Q: What chemical problem does this site on the CN hydrolase domain-containing protein pose?

A: Its helices and loops mix positive and negative charges with polar and hydrophobic side chains, so a binder has to cover greasy patches while finding partners for the charges beside them. Here the binder is a nanobody. All structures and binding changes come from computational prediction, not measurement.

Q: These are the sequences, each numbered sequentially, with no antibody numbering scheme.

Target: MIIFQPEKETLFYSKRLLHPDEMPFFKQGMQQTTVSVEGKLIVPAICYESLQPIHALEAANLGADLYVTSVAKSSNGVVRAYAHYPEIAREYDMFILMANAVGHADNFICAGQSAIWDREGKLLIQADATHEALLILDTETDKVTIIEKDLLFQS

Starting nanobody: EVQLQESGGGLVQAGGSLRLSCAASGRTSSVDSMGWFRQAPGKEREFVAEIIFGGGTTYYADSVKGRFTISRDNAKNTVYLQMNSLKPEDTAVYYCAAFRFGEVEIEYWGQGTQVTVSS

Computed backbone of the complex, before any changes:
């Protein structure tokens, strides 16, 4: 994961909890990257590790306000994520932001539906299954906005 | 390759209980979770329950919370769905599923077992 911030050096986060199938091809990260924005702590998670309870617990122990996941899930995976992330949000008192891909990935179709849950596990906003989009959470007001990719490039 | 075989379906009266089993065979060491989906006639398949093998965390659909319990027997590569306080609305074909996590999730499905809850 590559992390960009205005006027700041680019950060890199390497997945810390690898699946056994990934270990022959990838090296696990040794440190949890965190991002601080306006006094809010953001903890990233990559795919598999976002479903591991120890990763979310470590984020909570770091004082995470937001748990941001980068995933590639099919329609069945999205249905499961929508059962998983509200429980994690409630258990650890964190906002959860899921960024899921759209379109073909390897031999299956990613089902989009990127979403944001509040600390009580309430779904705040949801993208559709097929369009690329930007989901925005204002950490001061907790207001959410969605902008689809085609509107982003119309200027 | 992972193969899944459901058992334990049948006819039960409302308020009754039933226990489903799902035995996994093949390359089961790469499986990260197992769970249950269900499909009633003329409806879309819906999520019921899942158990994550790392740490044993469980998840449930709201419609079954407090009535259904998913559990695992690691020695037998088997997951169970204990269904209590059954309702006519629980009537469906129940499918066992197994998932291999990664950058791309892989799904394995059983053939399904019929559960019928009579009033």
């Amino acid at each position: 994961m590559i992390i960009f911030q205005p006027e700041k050096e680019t950060l890199f986060y390497s997945k810390r909890l690898l699946h056994p199938d990934e270990m022959p091809f990838f090296k696990q990260g040794m440190q949890q990257t965190t991002v601080s924005v306006e006094g809010k702590l953001i903890v990233p998670a990559i795919c598999y590790e976002s479903l591991q309870p120890i990763h979310a617990l470590e984020a909570a122990n770091l004082g995470a306000d937001l748990y941001v996941t980068s995933v590639a899930k099919s329609s069945n995976g999205v249905v499961r994520a929508y059962a998983h992330y509200p429980e994690i949000a409630r258990e650890y008192d964190m906002f959860i932001l899921m960024a899921n891909a759209v379109g073909h990935a390897d031999n299956f179709i990613c089902a989009g539906q990127s979403a944001i849950w509040d600390r009580e596990g309430k779904l705040l906003i949801q993208a559709d299954a097929t369009h690329e989009a930007l989901l925005i959470l204002d950490t001061e007001t907790d207001k959410v906005t969605i902008i689809e990719k085609d509107l982003l490039f119309q200027s | 390759e992972v193969q899944l075989q459901e058992s334990g379906g049948g006819l039960v009266q409302a308020g009754g209980s039933l226990r489903l089993s799902c035995a996994a065979s093949g390359r089961t060491s790469s499986v990260d979770s197992m769970g249950w989906f269900r499909q009633a006639p003329g409806k879309e398949r819906e999520f019921v329950a899942e158990i994550i093998f790392g740490g044993g965390t469980t998840y449930y659909a709201d419609s079954v919370k407090g009535r259904f319990t998913i559990s695992r027997d690691n020695a037998k590569n088997t997951v169970y769905l204990q269904m209590n306080s059954l309702k006519p609305e629980d009537t469906a074909v129940y499918y066992c599923a197994a998932f291999r996590f990664g950058e791309v999730e892989i799904e394995y499905w059983g053939q399904g077992t019929q559960v019928t809850v009579s009033s």

Are Phe99Trp and Glu107Gln, both in the nanobody's CDR3, bad news for binding?

A: Yes, predicted binding suffers badly. In the starting design, Phe99 rests against target Arg80, and Glu107 hydrogen-bonds to target Ser74 and Asn76. The variant has no reliable pose, so the larger ring or the lost charge could be responsible.

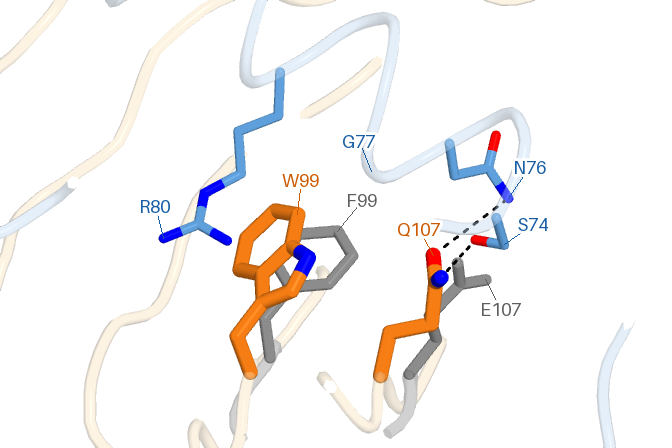
Phe99Trp and Glu107Gln, with old side chains gray, new ones orange, and target residues including Ser74, Asn76 and Arg80 blue. Only one of the repeated predictions is pictured each time, with dashes for its possible hydrogen bonds; the text follows the consensus of the predictions, so the two can differ.

Q: Do Tyr59Lys in CDR2 and Phe101Pro in CDR3 reduce affinity?

A: Yes, predicted affinity falls steeply. Tyr59 lies against target His84 and Glu87. Phe101 touches target Tyr48 and Leu51, and its backbone hydrogen-bonds to target His19. Both rings go, and proline constrains the loop, which may explain why no dependable placement emerges.

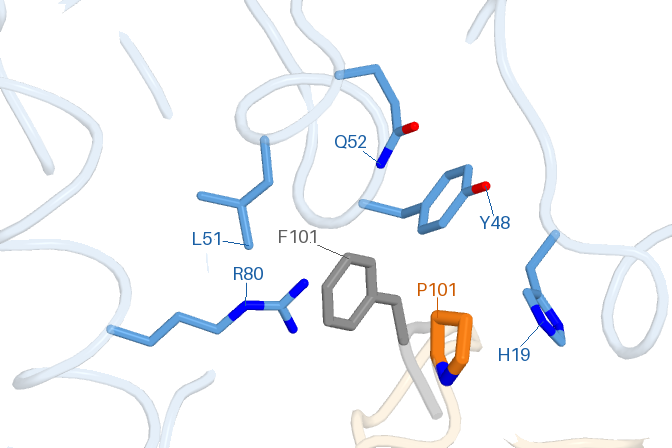
Phe101Pro near target His19, Tyr48 and Leu51.

Q: What would you anticipate from Tyr59Trp with Glu107Asp?

A: A decline in predicted binding. The pose becomes uncertain. Tryptophan may fit poorly beside target His84 and Glu87, or the shorter acid may struggle to reach target Ser74.

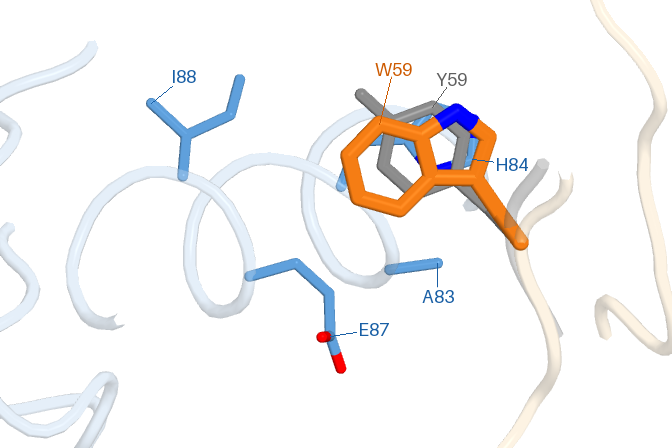
Tyr59Trp beside target Ala83, His84 and Glu87.

Q: With Tyr59Phe and Phe99Leu, would the complex be more or less stable?

A: Much less stable in the model, with no trustworthy pose. Position 59 loses only a hydroxyl, while position 99 loses the aromatic face that can lie against target Arg80. Their effects cannot be separated.

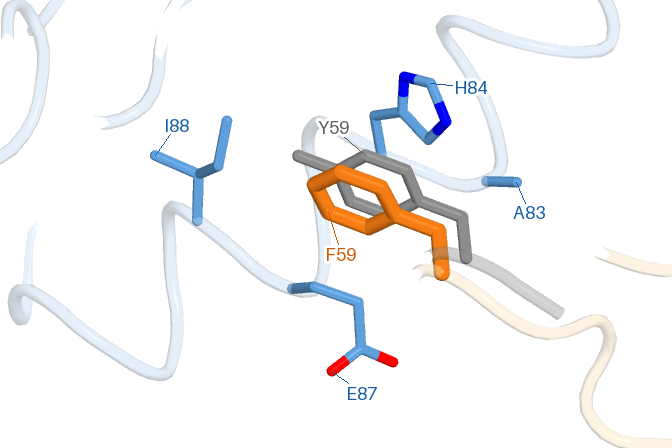
Tyr59Phe beside target Ala83, His84 and Glu87.

Q: Would a variant with Phe101Leu and Gly102Thr bind less well than the starting design?

A: No, it is predicted to bind better, and becomes the current lead. Leu101 keeps the contacts with target Tyr48 and Leu51, though the backbone hydrogen bond to His19 goes. Gly102 only grazed target Cys47, whereas Thr102 sits against target His19, and the binder's Glu103 now meets Cys47. Together the replacements may seat the loop more snugly.

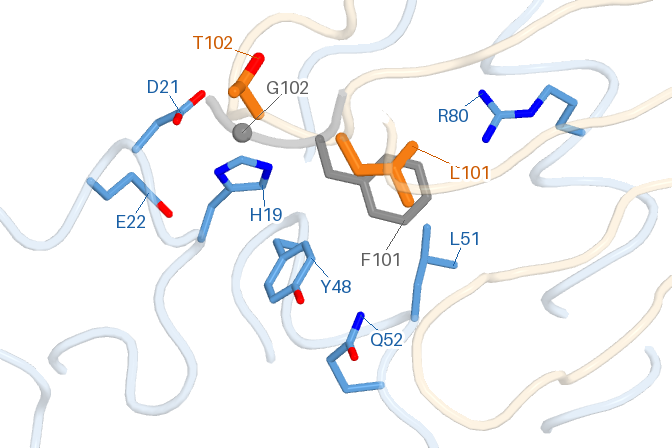
Phe101Leu and Gly102Thr near target His19, Tyr48 and Leu51.

Q: Is Arg100Pro with Leu101Phe bad news for binding?

A: Yes, modelled binding suffers heavily. Arg100 forms a salt bridge with target Asp21, which proline cannot do, and Phe101 touches target Tyr48 but not Leu51. The nanobody shifts, breaking Asp32's hydrogen bond to target His19 and pulling framework Phe47 off target Val79 and Arg80. A new hydrogen bond from Ser33 to target Arg80 apparently cannot compensate.

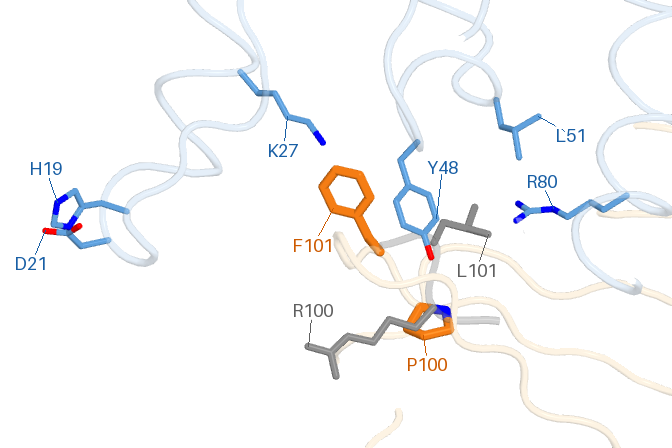
Arg100Pro and Leu101Phe near target Asp21, Tyr48 and Leu51.

Q: Does Asp32Glu in CDR1, together with Phe99Trp, reduce affinity?

A: Yes, computed affinity decreases. Glu32 keeps the hydrogen bond to target His19 and also reaches Tyr48, while Trp99 still lies on target Arg80. The binder's Glu50 stops packing against Arg80, but other contacts appear, so the contacts do not clearly explain the decline.

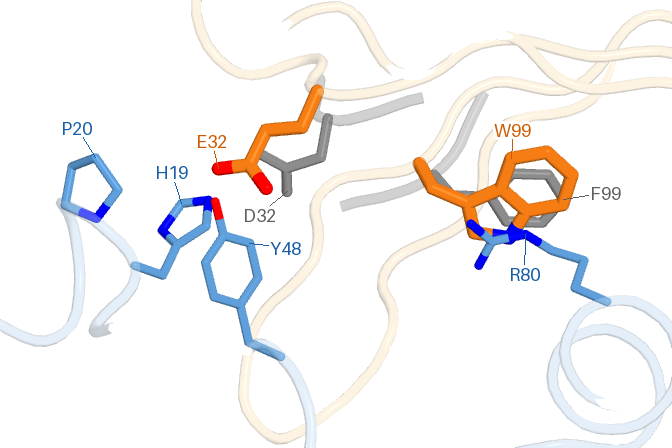
Asp32Glu and Phe99Trp near target His19, Tyr48 and Arg80.

Q: What would you expect from Glu105Gly and Glu107Leu in CDR3?

A: A large predicted decline, with no settled pose. Glu105 forms salt bridges with target Lys73 and Arg80, and Glu107 bonds to target Ser74 and Asn76. Neither new side chain can do those jobs, which plausibly leaves this polar patch without partners.

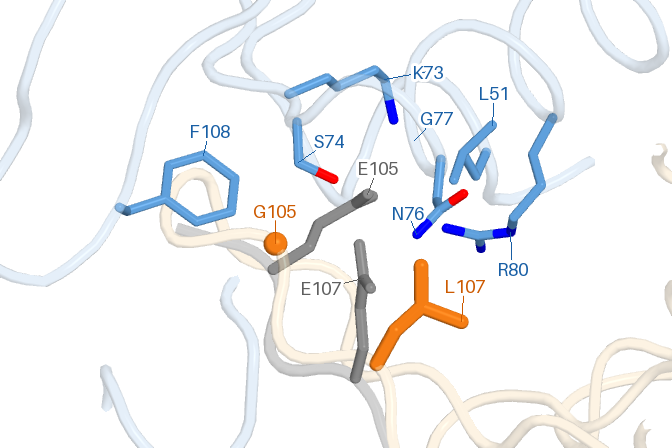
Glu105Gly and Glu107Leu laid onto the earlier design's pose, near target Lys73, Ser74, Asn76 and Arg80.

Q: Would Tyr59His with Phe99Trp make the complex more or less stable?

A: Far less stable, the model suggests, and it cannot place the nanobody with confidence. Trp99 is compatible with a pose when paired with Glu32, so suspicion falls on the smaller, more polar ring facing target His84 and Glu87, though that is only an inference.

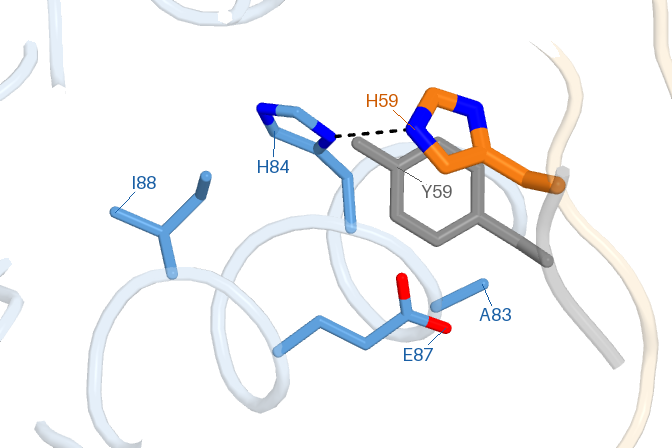
Tyr59His beside target Ala83, His84 and Glu87.

Q: Would Thr57Ser in CDR2 with Val104Met in CDR3 bind less well than the current lead?

A: No, this variant is expected to bind better and takes over as the current lead. Ser57, like threonine, only brushes target Pro53. Met104 keeps valine's contact with target Phe108 and extends to Ala105, while the binder's Tyr59 gains target Ala83. A longer, flexible hydrophobic chain may suit that patch, although its effect is not isolated.

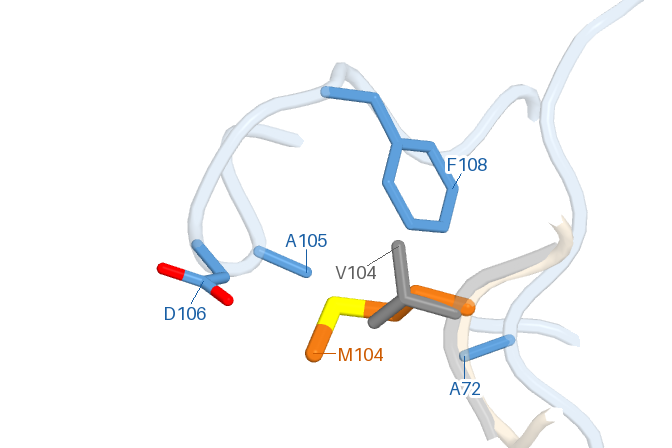
Val104Met near target Ala105 and Phe108.

Q: Are Thr102Ala and Glu107Asp bad news for binding?

A: Yes, predicted binding drops sharply. In the current lead, Thr102 touches target His19 and Asp21, but alanine keeps only His19. Asp107 still hydrogen-bonds to target Asn76 but loses Ser74, and framework Phe37 also loses contact with Asn76. Both shorter side chains seem to lack reach.

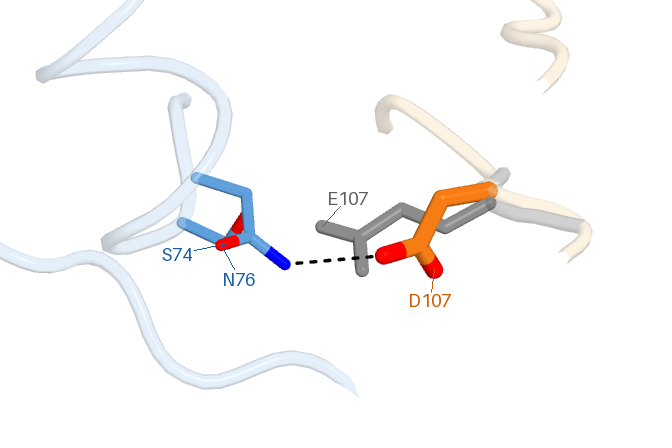
Glu107Asp beside target Ser74 and Asn76.

Q: Do Tyr59Phe and Glu105Ile reduce affinity?

A: Yes, modelled affinity decreases greatly, and no convincing pose remains. Isoleucine cannot form Glu105's salt bridges to target Lys73 and Arg80. That is a plausible cause, but the hydroxyl missing from position 59 may also matter.

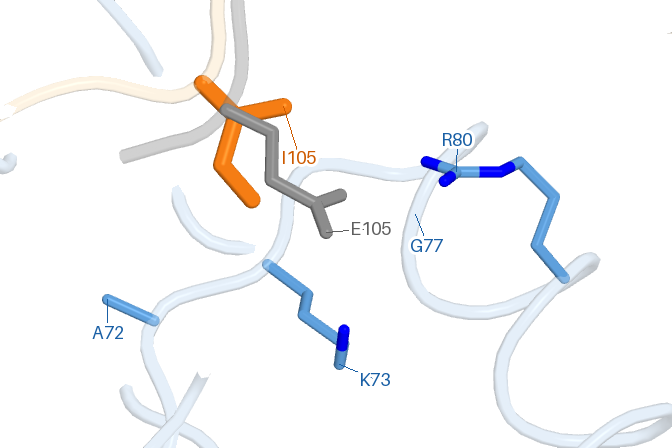
Glu105Ile laid onto the earlier design's pose, near target Lys73 and Arg80.

Q: What would you anticipate from Ile52Met in CDR2 with Glu103Asp in CDR3?

A: A predicted improvement, making this the current lead. Ile52 hardly reaches target His84, whereas Met52 settles against it. Asp103 stays on target Cys47 and near the like-charged Glu22, and forms a salt bridge with target Lys15 that Glu103 lacks in the previous lead. These gains may outweigh the contacts lost by Phe37 with target Asn76 and by Met104 with target Ala105.

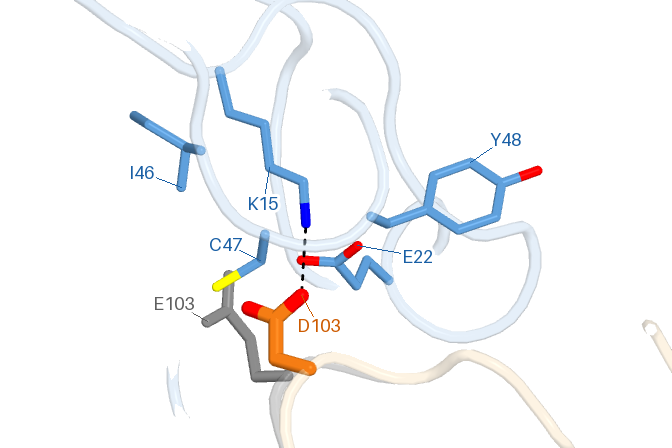
Glu103Asp near target Lys15, Glu22 and Cys47.

Q: With Arg100Tyr and Glu107Ala, would the complex be more or less stable?

A: Much less stable, as computed. Tyr100 touches target His19 and hydrogen-bonds to Asp21, but the salt bridge is gone, as is Thr102's contact with that target aspartate. Ala107 makes no lasting contact, giving up target Ser74 and Asn76. Polar pairing appears to weaken at both spots.

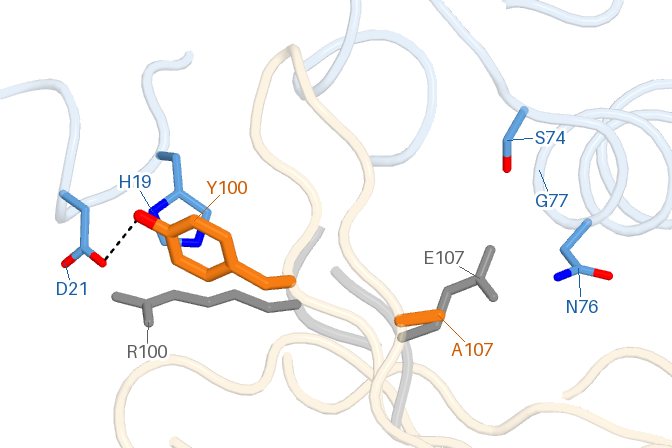
Arg100Tyr and Glu107Ala near target His19, Asp21, Ser74 and Asn76.

Q: Would Asp103Glu with Met104Val bind less well than the current lead?

A: Yes, less well by the prediction. Both restore starting residues. Glu103 keeps the salt bridge to target Lys15, and Val104 still touches target Phe108, so the contacts do not explain the decline. It does suggest that Asp103, Met104 or their combination contributes to the current lead.

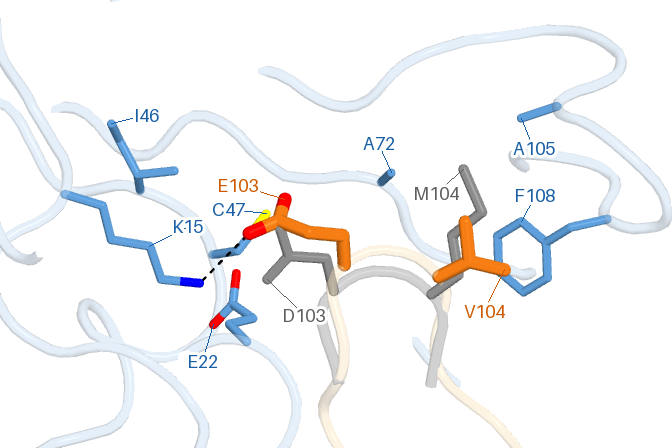
Asp103Glu and Met104Val near target Lys15, Cys47 and Phe108.

Q: Is Tyr59Ile with Glu105Ile bad news for binding?

A: Yes, predicted binding suffers severely, and the placement is unreliable. The variant removes both the ring lying along target Ala83, His84 and Glu87 and the acid pairing with target Lys73 and Arg80. Either loss could account for it.

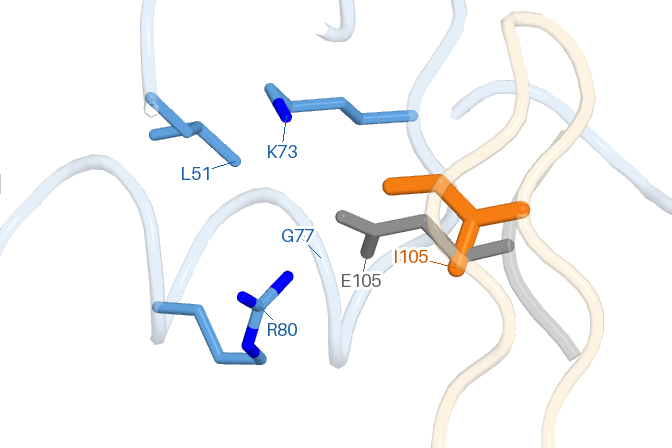
Glu105Ile near target Lys73 and Arg80.

Q: Does Asp32Glu with Glu107Arg reduce affinity?

A: Yes, computed affinity falls a long way, with no credible pose. Glu32 can keep the bond to target His19, as it does alongside Trp99. The likelier problem is Arg107, which puts a bulky positive group where an acid accepts hydrogen bonds from target Ser74 and Asn76.

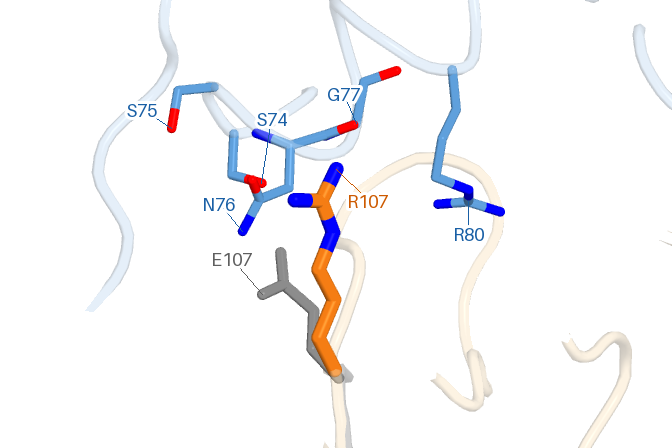
Glu107Arg laid onto the earlier design's pose, near target Ser74, Asn76 and Arg80.

Q: Which design comes out best overall?

A: The one carrying Ile52Met, Thr57Ser, Phe101Leu, Gly102Thr, Glu103Asp and Val104Met. It is predicted to bind far better than the starting design, and its modelled interface is confident.

Final nanobody: EVQLQESGGGLVQAGGSLRLSCAASGRTSSVDSMGWFRQAPGKEREFVAEIMFGGGSTYYADSVKGRFTISRDNAKNTVYLQMNSLKPEDTAVYYCAAFRLTDMEIEYWGQGTQVTVSS

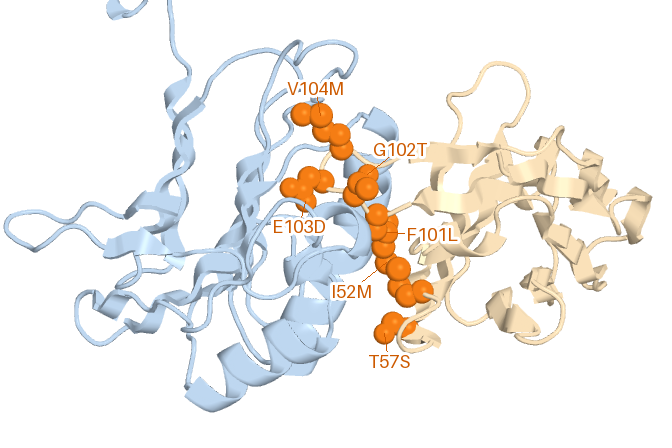
The whole final complex, with the target pale blue, the binder pale orange and side chains that differ from the start as orange spheres.

Q: What does this target want from a binder?

A: The predictions favor surrounding target Arg80 with the binder's aromatic Phe37, Phe47 and Phe99 and acidic Glu50 and Glu105, the last also pairing with target Lys73. They favor a full-length glutamate at 107 for target Ser74 and Asn76, and tyrosine at 59 along target Ala83, His84 and Glu87. Elsewhere, the binder's Arg100, Asp103 and Lys65 meet opposite charges on target Asp21, Lys15 and Glu87, and Asp32 hydrogen-bonds to target His19.

The predicted gains come with modest adjustments around that core: leucine at 101 against target Tyr48, threonine at 102 against His19 and Asp21, the shorter acid at 103, and methionines at 52 and 104 against target His84 and Phe108.

Because replacements come in pairs, individual credit and blame remain uncertain. Still, the predictions argue against proline at 100 or 101, removing the charge at 100 or 105, lengthening Asp32, and replacing Tyr59, Phe99 or Glu107, even with close chemical relatives.